Reading a nanobody interface with a SnoaL-like protein

The target is a SnoaL-like domain-containing protein from Actinomycetes, possibly one domain of it. Its site combines helical stretches with neighbouring loops and strands.

Target sequence: MTTRTPTVLDRYIGLADRAVHEEAALQELLALFAPGATVRIGPEPVRGREAVAAFYRAHFAALADSRHYWNTTVLEDGTLRAEWAAAARTADGGLMTVAGVEHARVDADGLIADLHNTFTRPPG

The binder is a 124-residue nanobody, starting as: QVQLVETGGGLVQPGGSLRLSCTASGFTFSKYSMNWVRQAPGKGLEWLSLIKGDTSIISYADSVKGRFTISRDNAKNTLYLQMNSLQPDDTAVYFCARITLDISSGYPRPVFHWGQGTQVTVSS

Predicted structure:
Amino acid sequence: MTTRTPTVLDRYIGLADRAVHEEAALQELLALFAPGATVRIGPEPVRGREAVAAFYRAHFAALADSRHYWNTTVLEDGTLRAEWAAAARTADGGLMTVAGVEHARVDADGLIADLHNTFTRPPG
Amino acid sequence: QVQLVETGGGLVQPGGSLRLSCTASGFTFSKYSMNWVRQAPGKGLEWLSLIKGDTSIISYADSVKGRFTISRDNAKNTLYLQMNSLQPDDTAVYFCARITLDISSGYPRPVFHWGQGTQVTVSS
């Protein structure tokens, strides 16, 4: 079996479940982003190191637990693509499921410069 | 209606201690993770700590780990923050916060509920 080295997008998704519980994992996840990175999860993009950090901090603080499953493809132009699905427990202990496709553009330093998610199954 | 009321702030000398309280109403307190955040003069919000409703998971920002202790009394609908070894850069307004996800628009949006805050001033 041949596997390739995990991409920065694999590292990002792989840290998400730990970031719900561990400050160190959240800091590792944030360190994957370029200083001027743009993150688009909803209709308005989040831009820059401070805003991206605030966004993820609030996102993970609203969750009690999560489990992600994904696979990643490197596109011909170097863009990273992941199809992913997750189950999560919300702050009140309820369950939700969600799925989507993420695209990440990586800069010359190997950091995520642009991250864009499109939901294929909205959270519900 | 969600209401959170922070008390226990005040003026303290460097090295001193304070215990903050937050009384919650308008929701089933024991089901929600609760957070402490602070805002120093002229700065953005800084997340400090989280405790889950069943107290199974507690996390701290590195800036306060080892000095601050979060706890809760679910029978009294009250969240606490014990602050030891206070230093001048701990001067801030402190808020307790409930963070939930609003998914009604087809994407997750964090929603904060917090009170008026309580001022902590560390000064010789």

Numbering runs sequentially along each chain, without an antibody scheme. Of the binder's recognition loops, CDR1 initially meets target Ala91 and Asp92, CDR2 meets His21 and Ala61, and CDR3 covers a surface including Pro43, Ala58, Phe119 and Pro123. All structures and outcomes here are computed rather than measured, so real binding may differ. Each trial alters the baseline, meaning the best binder so far, and only improvements carry forward.

1. Q: Should lysine 31 to asparagine, isoleucine 103 to histidine and glycine 106 to isoleucine weaken binding? A: Yes, predicted binding is far worse. Binder Ile103 originally rests on target Pro123, while Lys31 and Gly106 only graze the target. The variant has no reliable placement. Lost nonpolar contact or a stiffer CDR3 could be responsible.

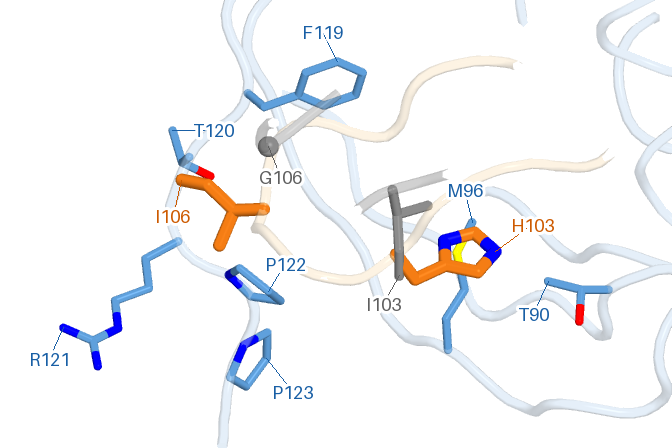
Glycine 106 to isoleucine and isoleucine 103 to histidine near target Phe119, Pro122 and Pro123, with old side chains gray, new ones orange and target residues blue. In every panel, a dashed line is a polar contact in that particular model; the discussion ignores those that don't recur across predictions.

2. Q: Is lysine 31 to arginine predicted to strengthen binding? A: No, it appears comparable. In CDR1, lysine brushes target Ala91 and Asp92, whereas arginine settles against Asp92. The positive charge is preserved, and the closer contact brings no clear gain.

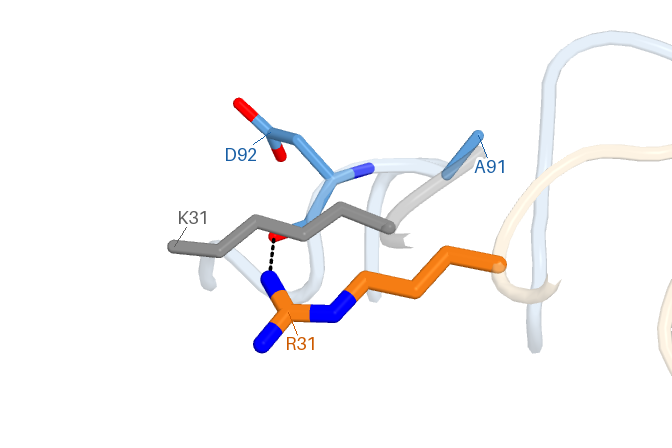
Lysine 31 to arginine beside target Ala91 and Asp92.

3. Q: What is expected from tyrosine 107 to tryptophan? A: Probably diminished binding. This CDR3 tyrosine lies against target Gly42, Pro43 and Phe119. With tryptophan, the binder's position becomes uncertain, so the larger ring may be hard to accommodate in this baseline.

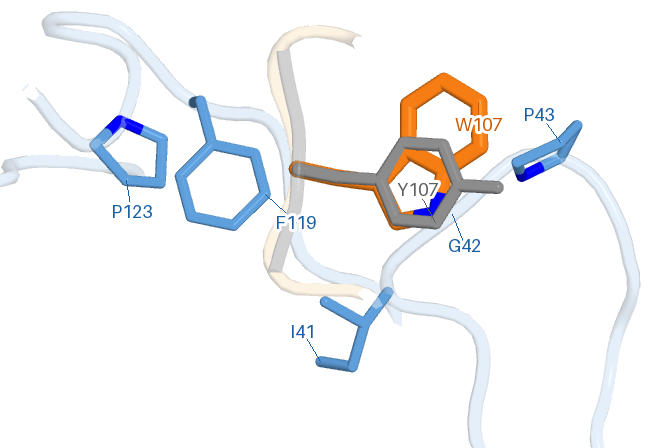
Tyrosine 107 to tryptophan near target Gly42, Pro43 and Phe119.

4. Q: Where does serine 33 to phenylalanine stand against the baseline? A: Far behind in predicted binding. The small CDR1 serine only skims target Ala91, yet replacing it leaves no dependable arrangement of the complex. There may be too little room for a ring.

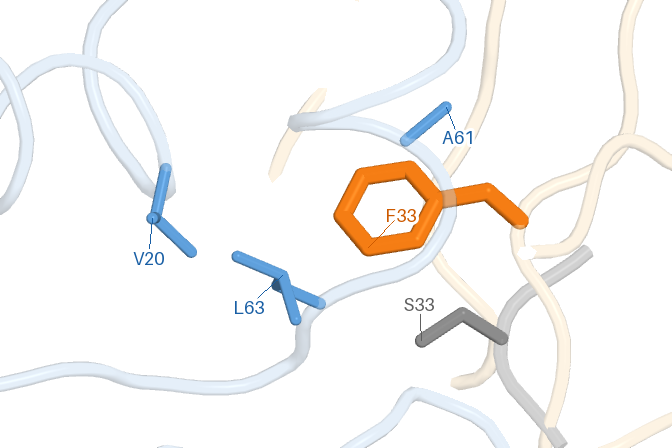
Serine 33 to phenylalanine near target Val20, Ala61 and Leu63.

5. Q: Should isoleucine 57 to valine make binding worse? A: No, it is predicted to stay about the same. The shorter CDR2 side chain loses its contact with target His21, while binder Ser59 gains one with target Glu23, perhaps compensating. The starting design remains the baseline.

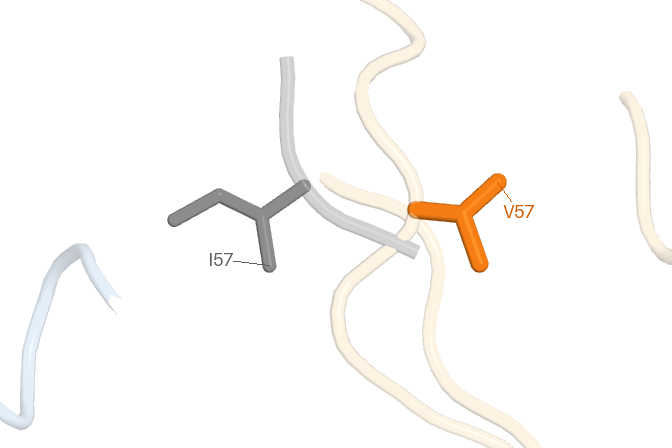
Isoleucine 57 to valine, with the old binder laid onto the new pose and no target residue close enough to draw.

6. Q: Is tyrosine 107 to glutamine predicted to tighten binding? A: No, it appears much weaker. The ring that covers target Gly42, Pro43 and Phe119 is gone, and no convincing complex emerges. A flexible polar amide is probably a poor match for this nonpolar patch.

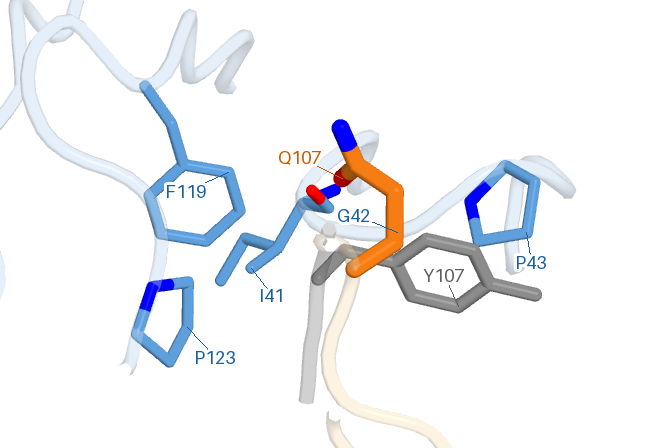
Tyrosine 107 to glutamine near target Gly42, Pro43 and Phe119.

7. Q: What is the expected outcome of threonine 100 to serine? A: Probably improved binding, and this becomes the baseline. Either CDR3 residue makes only glancing contact with target Ala62. Elsewhere, binder Ser33 now meets target Ala61 and hydrogen bonds to its backbone, and binder Ile57 reaches target Glu22. Binder Tyr32 and Leu101 lose contact with target Asp92 and Leu63, respectively. Removing a methyl group may let the loops settle differently.

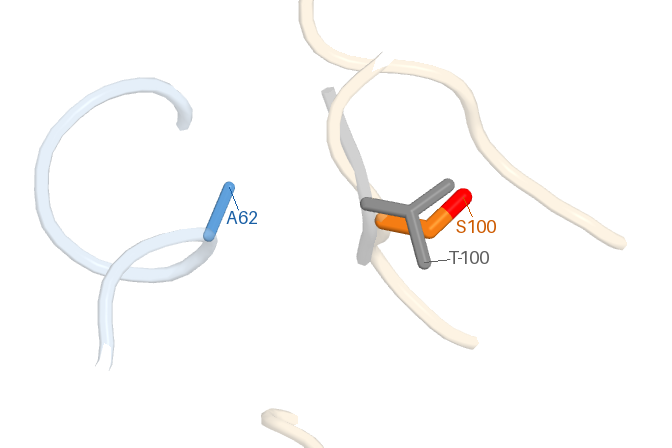
Threonine 100 to serine beside target Ala62.

8. Q: Where do serine 59 to asparagine, leucine 101 to methionine and proline 108 to phenylalanine leave the binder? A: Far behind the baseline in predicted binding. In CDR2, position 59 trades a hydrogen bond with target Glu23 for one with the His21 backbone. In CDR3, position 101 exchanges target Met96 for His59, and position 108 adds target Met96 and Val98. However, binder Ser33 loses its bond to target Ala61, suggesting that new contacts can come at the expense of overall fit.

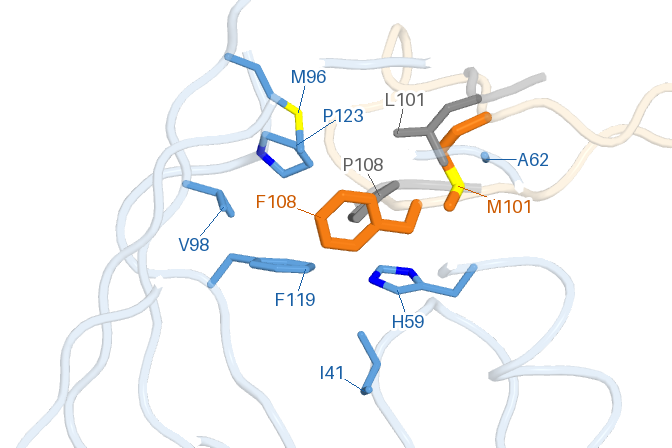
Proline 108 to phenylalanine and leucine 101 to methionine near target His59, Met96, Val98 and Phe119.

9. Q: Are lysine 31 to valine and lysine 52 to valine predicted to strengthen binding? A: No, it appears far weaker. Binder Lys31 touches target Ala91, and Lys52 in CDR2 hydrogen bonds to the target backbone at Val20 and Leu63. A valine side chain cannot make those bonds, which may explain why the variant cannot be placed reliably.

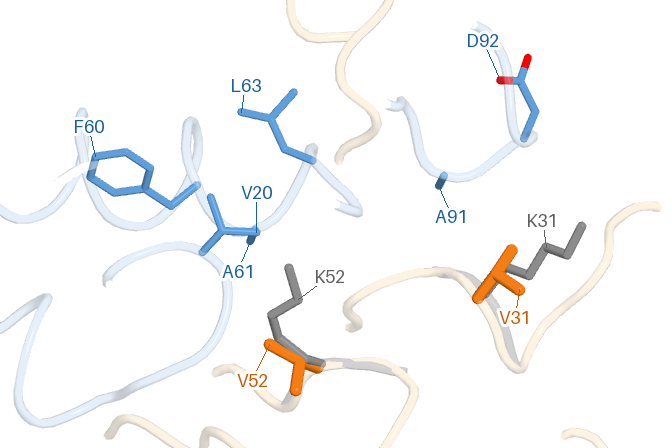
Lysines 52 and 31 to valine, laid onto the earlier pose, near target Val20, Leu63, Ala91 and Asp92.

10. Q: What is expected from tyrosine 107 to threonine with proline 110 to alanine? A: Probably greatly diminished binding. CDR3 gives up both the aromatic ring against target Gly42, Pro43 and Phe119 and the proline against target Ala58. Its placement becomes doubtful, plausibly through lost surface and rigidity.

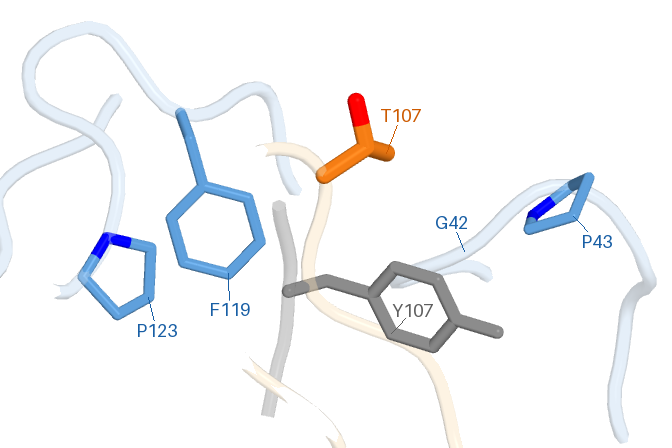
Tyrosine 107 to threonine near target Gly42, Pro43 and Phe119.

11. Q: Where does serine 59 to histidine stand? A: Far behind the baseline in predicted binding. The binder's serine hydrogen bonds to target Glu23, while histidine yields no trustworthy complex. Its ring may be too bulky to reproduce that geometry.

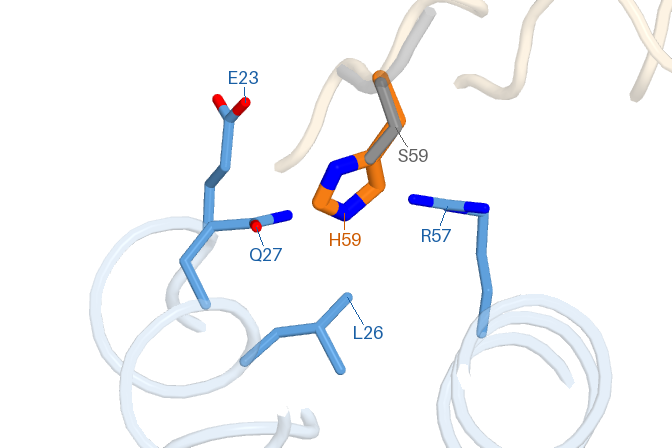
Serine 59 to histidine near target Glu23, Leu26, Gln27 and Arg57.

12. Q: Should lysine 31 to arginine, tyrosine 32 to phenylalanine and tyrosine 107 to tryptophan together bind worse? A: No, predicted binding improves, and all three carry forward. Position 31 moves from touching target Ala91 to hydrogen bonding with the Asp92 backbone. Binder Phe32 keeps target Ala91 and adds Asp92, Trp107 extends the tyrosine's contacts to target Ile41 and Phe55, and binder Ile99 gains target Ala58. Singly, on the starting design, arginine is neutral and tryptophan unfavorable, so the benefit may depend on their company, including Phe32 or Ser100.

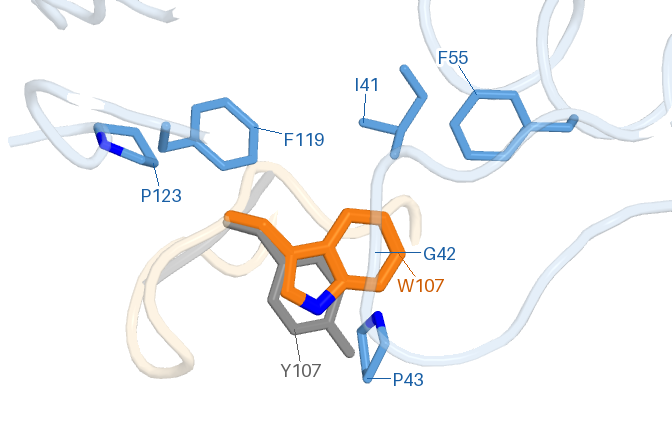
Tyrosine 107 to tryptophan among target Ile41, Gly42, Pro43, Phe55 and Phe119.

13. Q: Is serine 33 to tryptophan predicted to bind more strongly? A: No, much more weakly. The binder loses the serine that hydrogen bonds to the backbone of target Ala61 and finds no clear seat. As with phenylalanine, crowding is a likely cause.

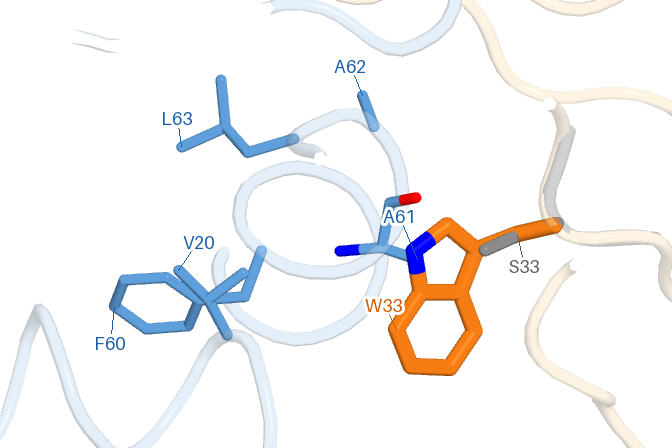
Serine 33 to tryptophan, laid onto the earlier pose, near target Val20, Ala61 and Leu63.

14. Q: What is expected from isoleucine 57 to valine with phenylalanine 112 to histidine? A: Probably improved binding, and both join the baseline. Binder Val57 retains target His21 but releases Glu22. In CDR3, His112 only brushes target Ala58, where phenylalanine sits more closely, and Ile99 gains target Ala61. These contacts do not readily explain the improvement.

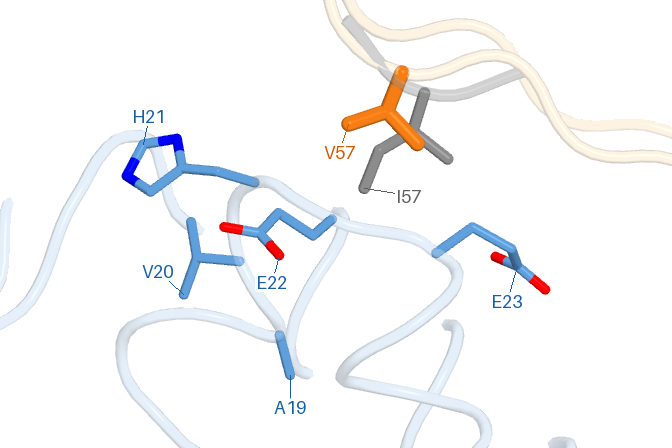
Isoleucine 57 to valine near target His21 and Glu22.

15. Q: Where do valine 57 to alanine, serine 100 to phenylalanine and proline 110 to glutamate leave the binder? A: Far behind in predicted binding. In the baseline, Val57 meets target His21, Ser100 skims target Ala62, and Pro110 nestles against target Phe55, Ala58 and His59. The variant's arrangement is unresolved. Added bulk at 100 or charge on a largely nonpolar surface could each contribute.

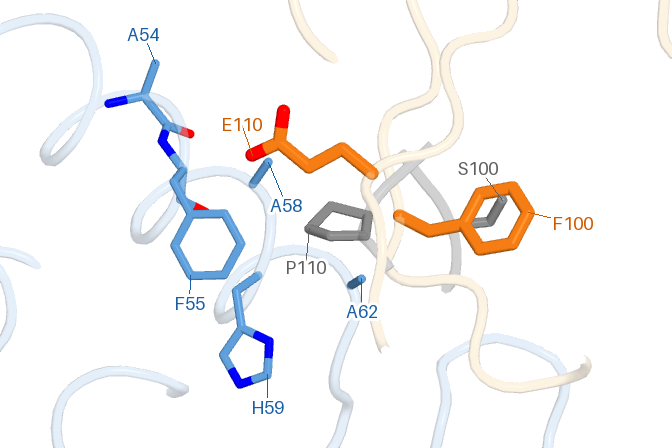
Proline 110 to glutamate and serine 100 to phenylalanine, laid onto the earlier pose, near target Phe55, Ala58, His59 and Ala62.

16. Q: Should leucine 50 to methionine, leucine 101 to histidine and proline 108 to alanine weaken binding? A: Yes, the prediction is far worse. Binder Leu50 contacts target Ala61, Leu101 contacts target Ala62 and Met96, and Pro108 contacts target His59, Phe119 and Pro123. No credible fit remains, perhaps because several nonpolar contacts are disturbed at once.

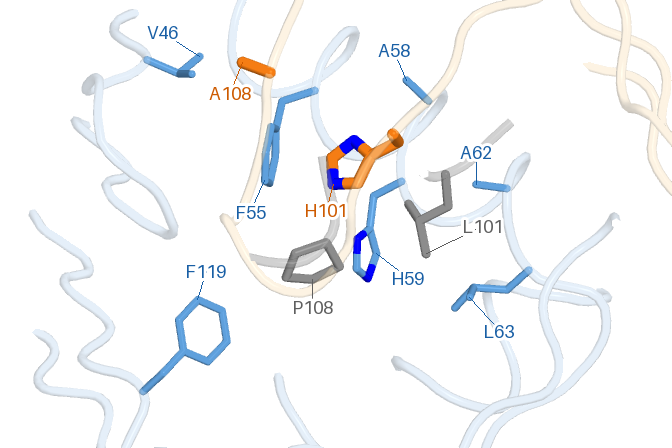
Leucine 101 to histidine and proline 108 to alanine near target His59, Ala62 and Phe119.

17. Q: Are arginine 31 to valine and valine 57 to asparagine predicted to strengthen binding? A: No, it appears weaker. Binder Val31 touches target Ala91 but lacks arginine's bond to the Asp92 backbone, and Asn57 loosens the contact with target His21. A hydrogen bond gained between binder Ser59 and target Glu23 apparently does not compensate.

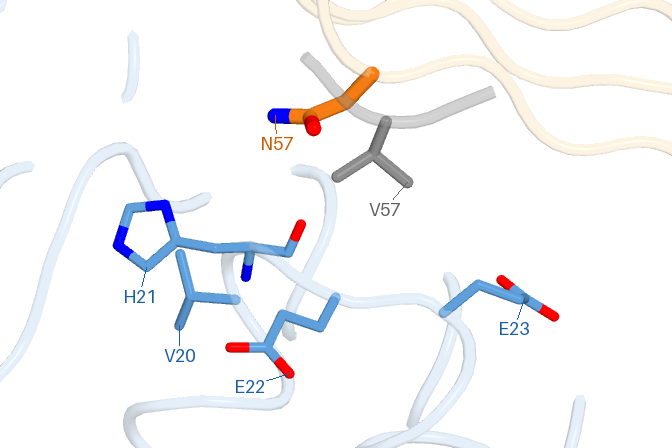
Valine 57 to asparagine near target His21, Glu22 and Glu23.

The best design comes from trial 14 and is predicted to bind far better than the start. It carries Arg31, Phe32, Val57, Ser100, Trp107 and His112.

Final sequence: QVQLVETGGGLVQPGGSLRLSCTASGFTFSRFSMNWVRQAPGKGLEWLSLIKGDTSVISYADSVKGRFTISRDNAKNTLYLQMNSLQPDDTAVYFCARISLDISSGWPRPVHHWGQGTQVTVSS

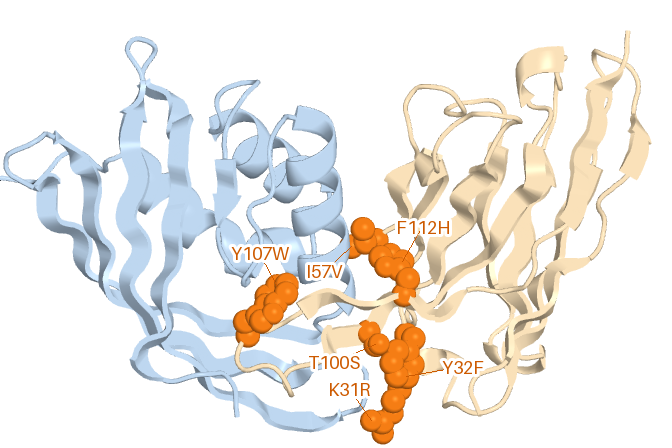
The final complex, with the target pale blue, the binder pale orange and side chains that differ from the start as orange spheres.

The predictions favor a largely nonpolar CDR3 face. It has an aromatic ring at 107 against target Gly42, Pro43 and Phe119, prolines at 108 and 110 around target His59, and aliphatic residues at 99, 101 and 103. Tryptophan at 107 is favored only alongside other substitutions. Binder Phe32, Trp47, Leu50 and Val57 extend the contact to target Ala91, Arg57, Ala61 and His21, respectively.

They also favor hydrogen bonds to the target backbone, from binder Arg31 to Asp92, Ser33 to Ala61, and Lys52 to Val20 and Leu63. Serine is the preferred residue among those tried at binder positions 33, 59 and 100. The clearest things to avoid are rings at 33 or 59 and a polar, nonaromatic residue at 107. Replacing binder Lys52, Pro108 or Pro110 also looks risky, though that evidence comes only from combined substitutions.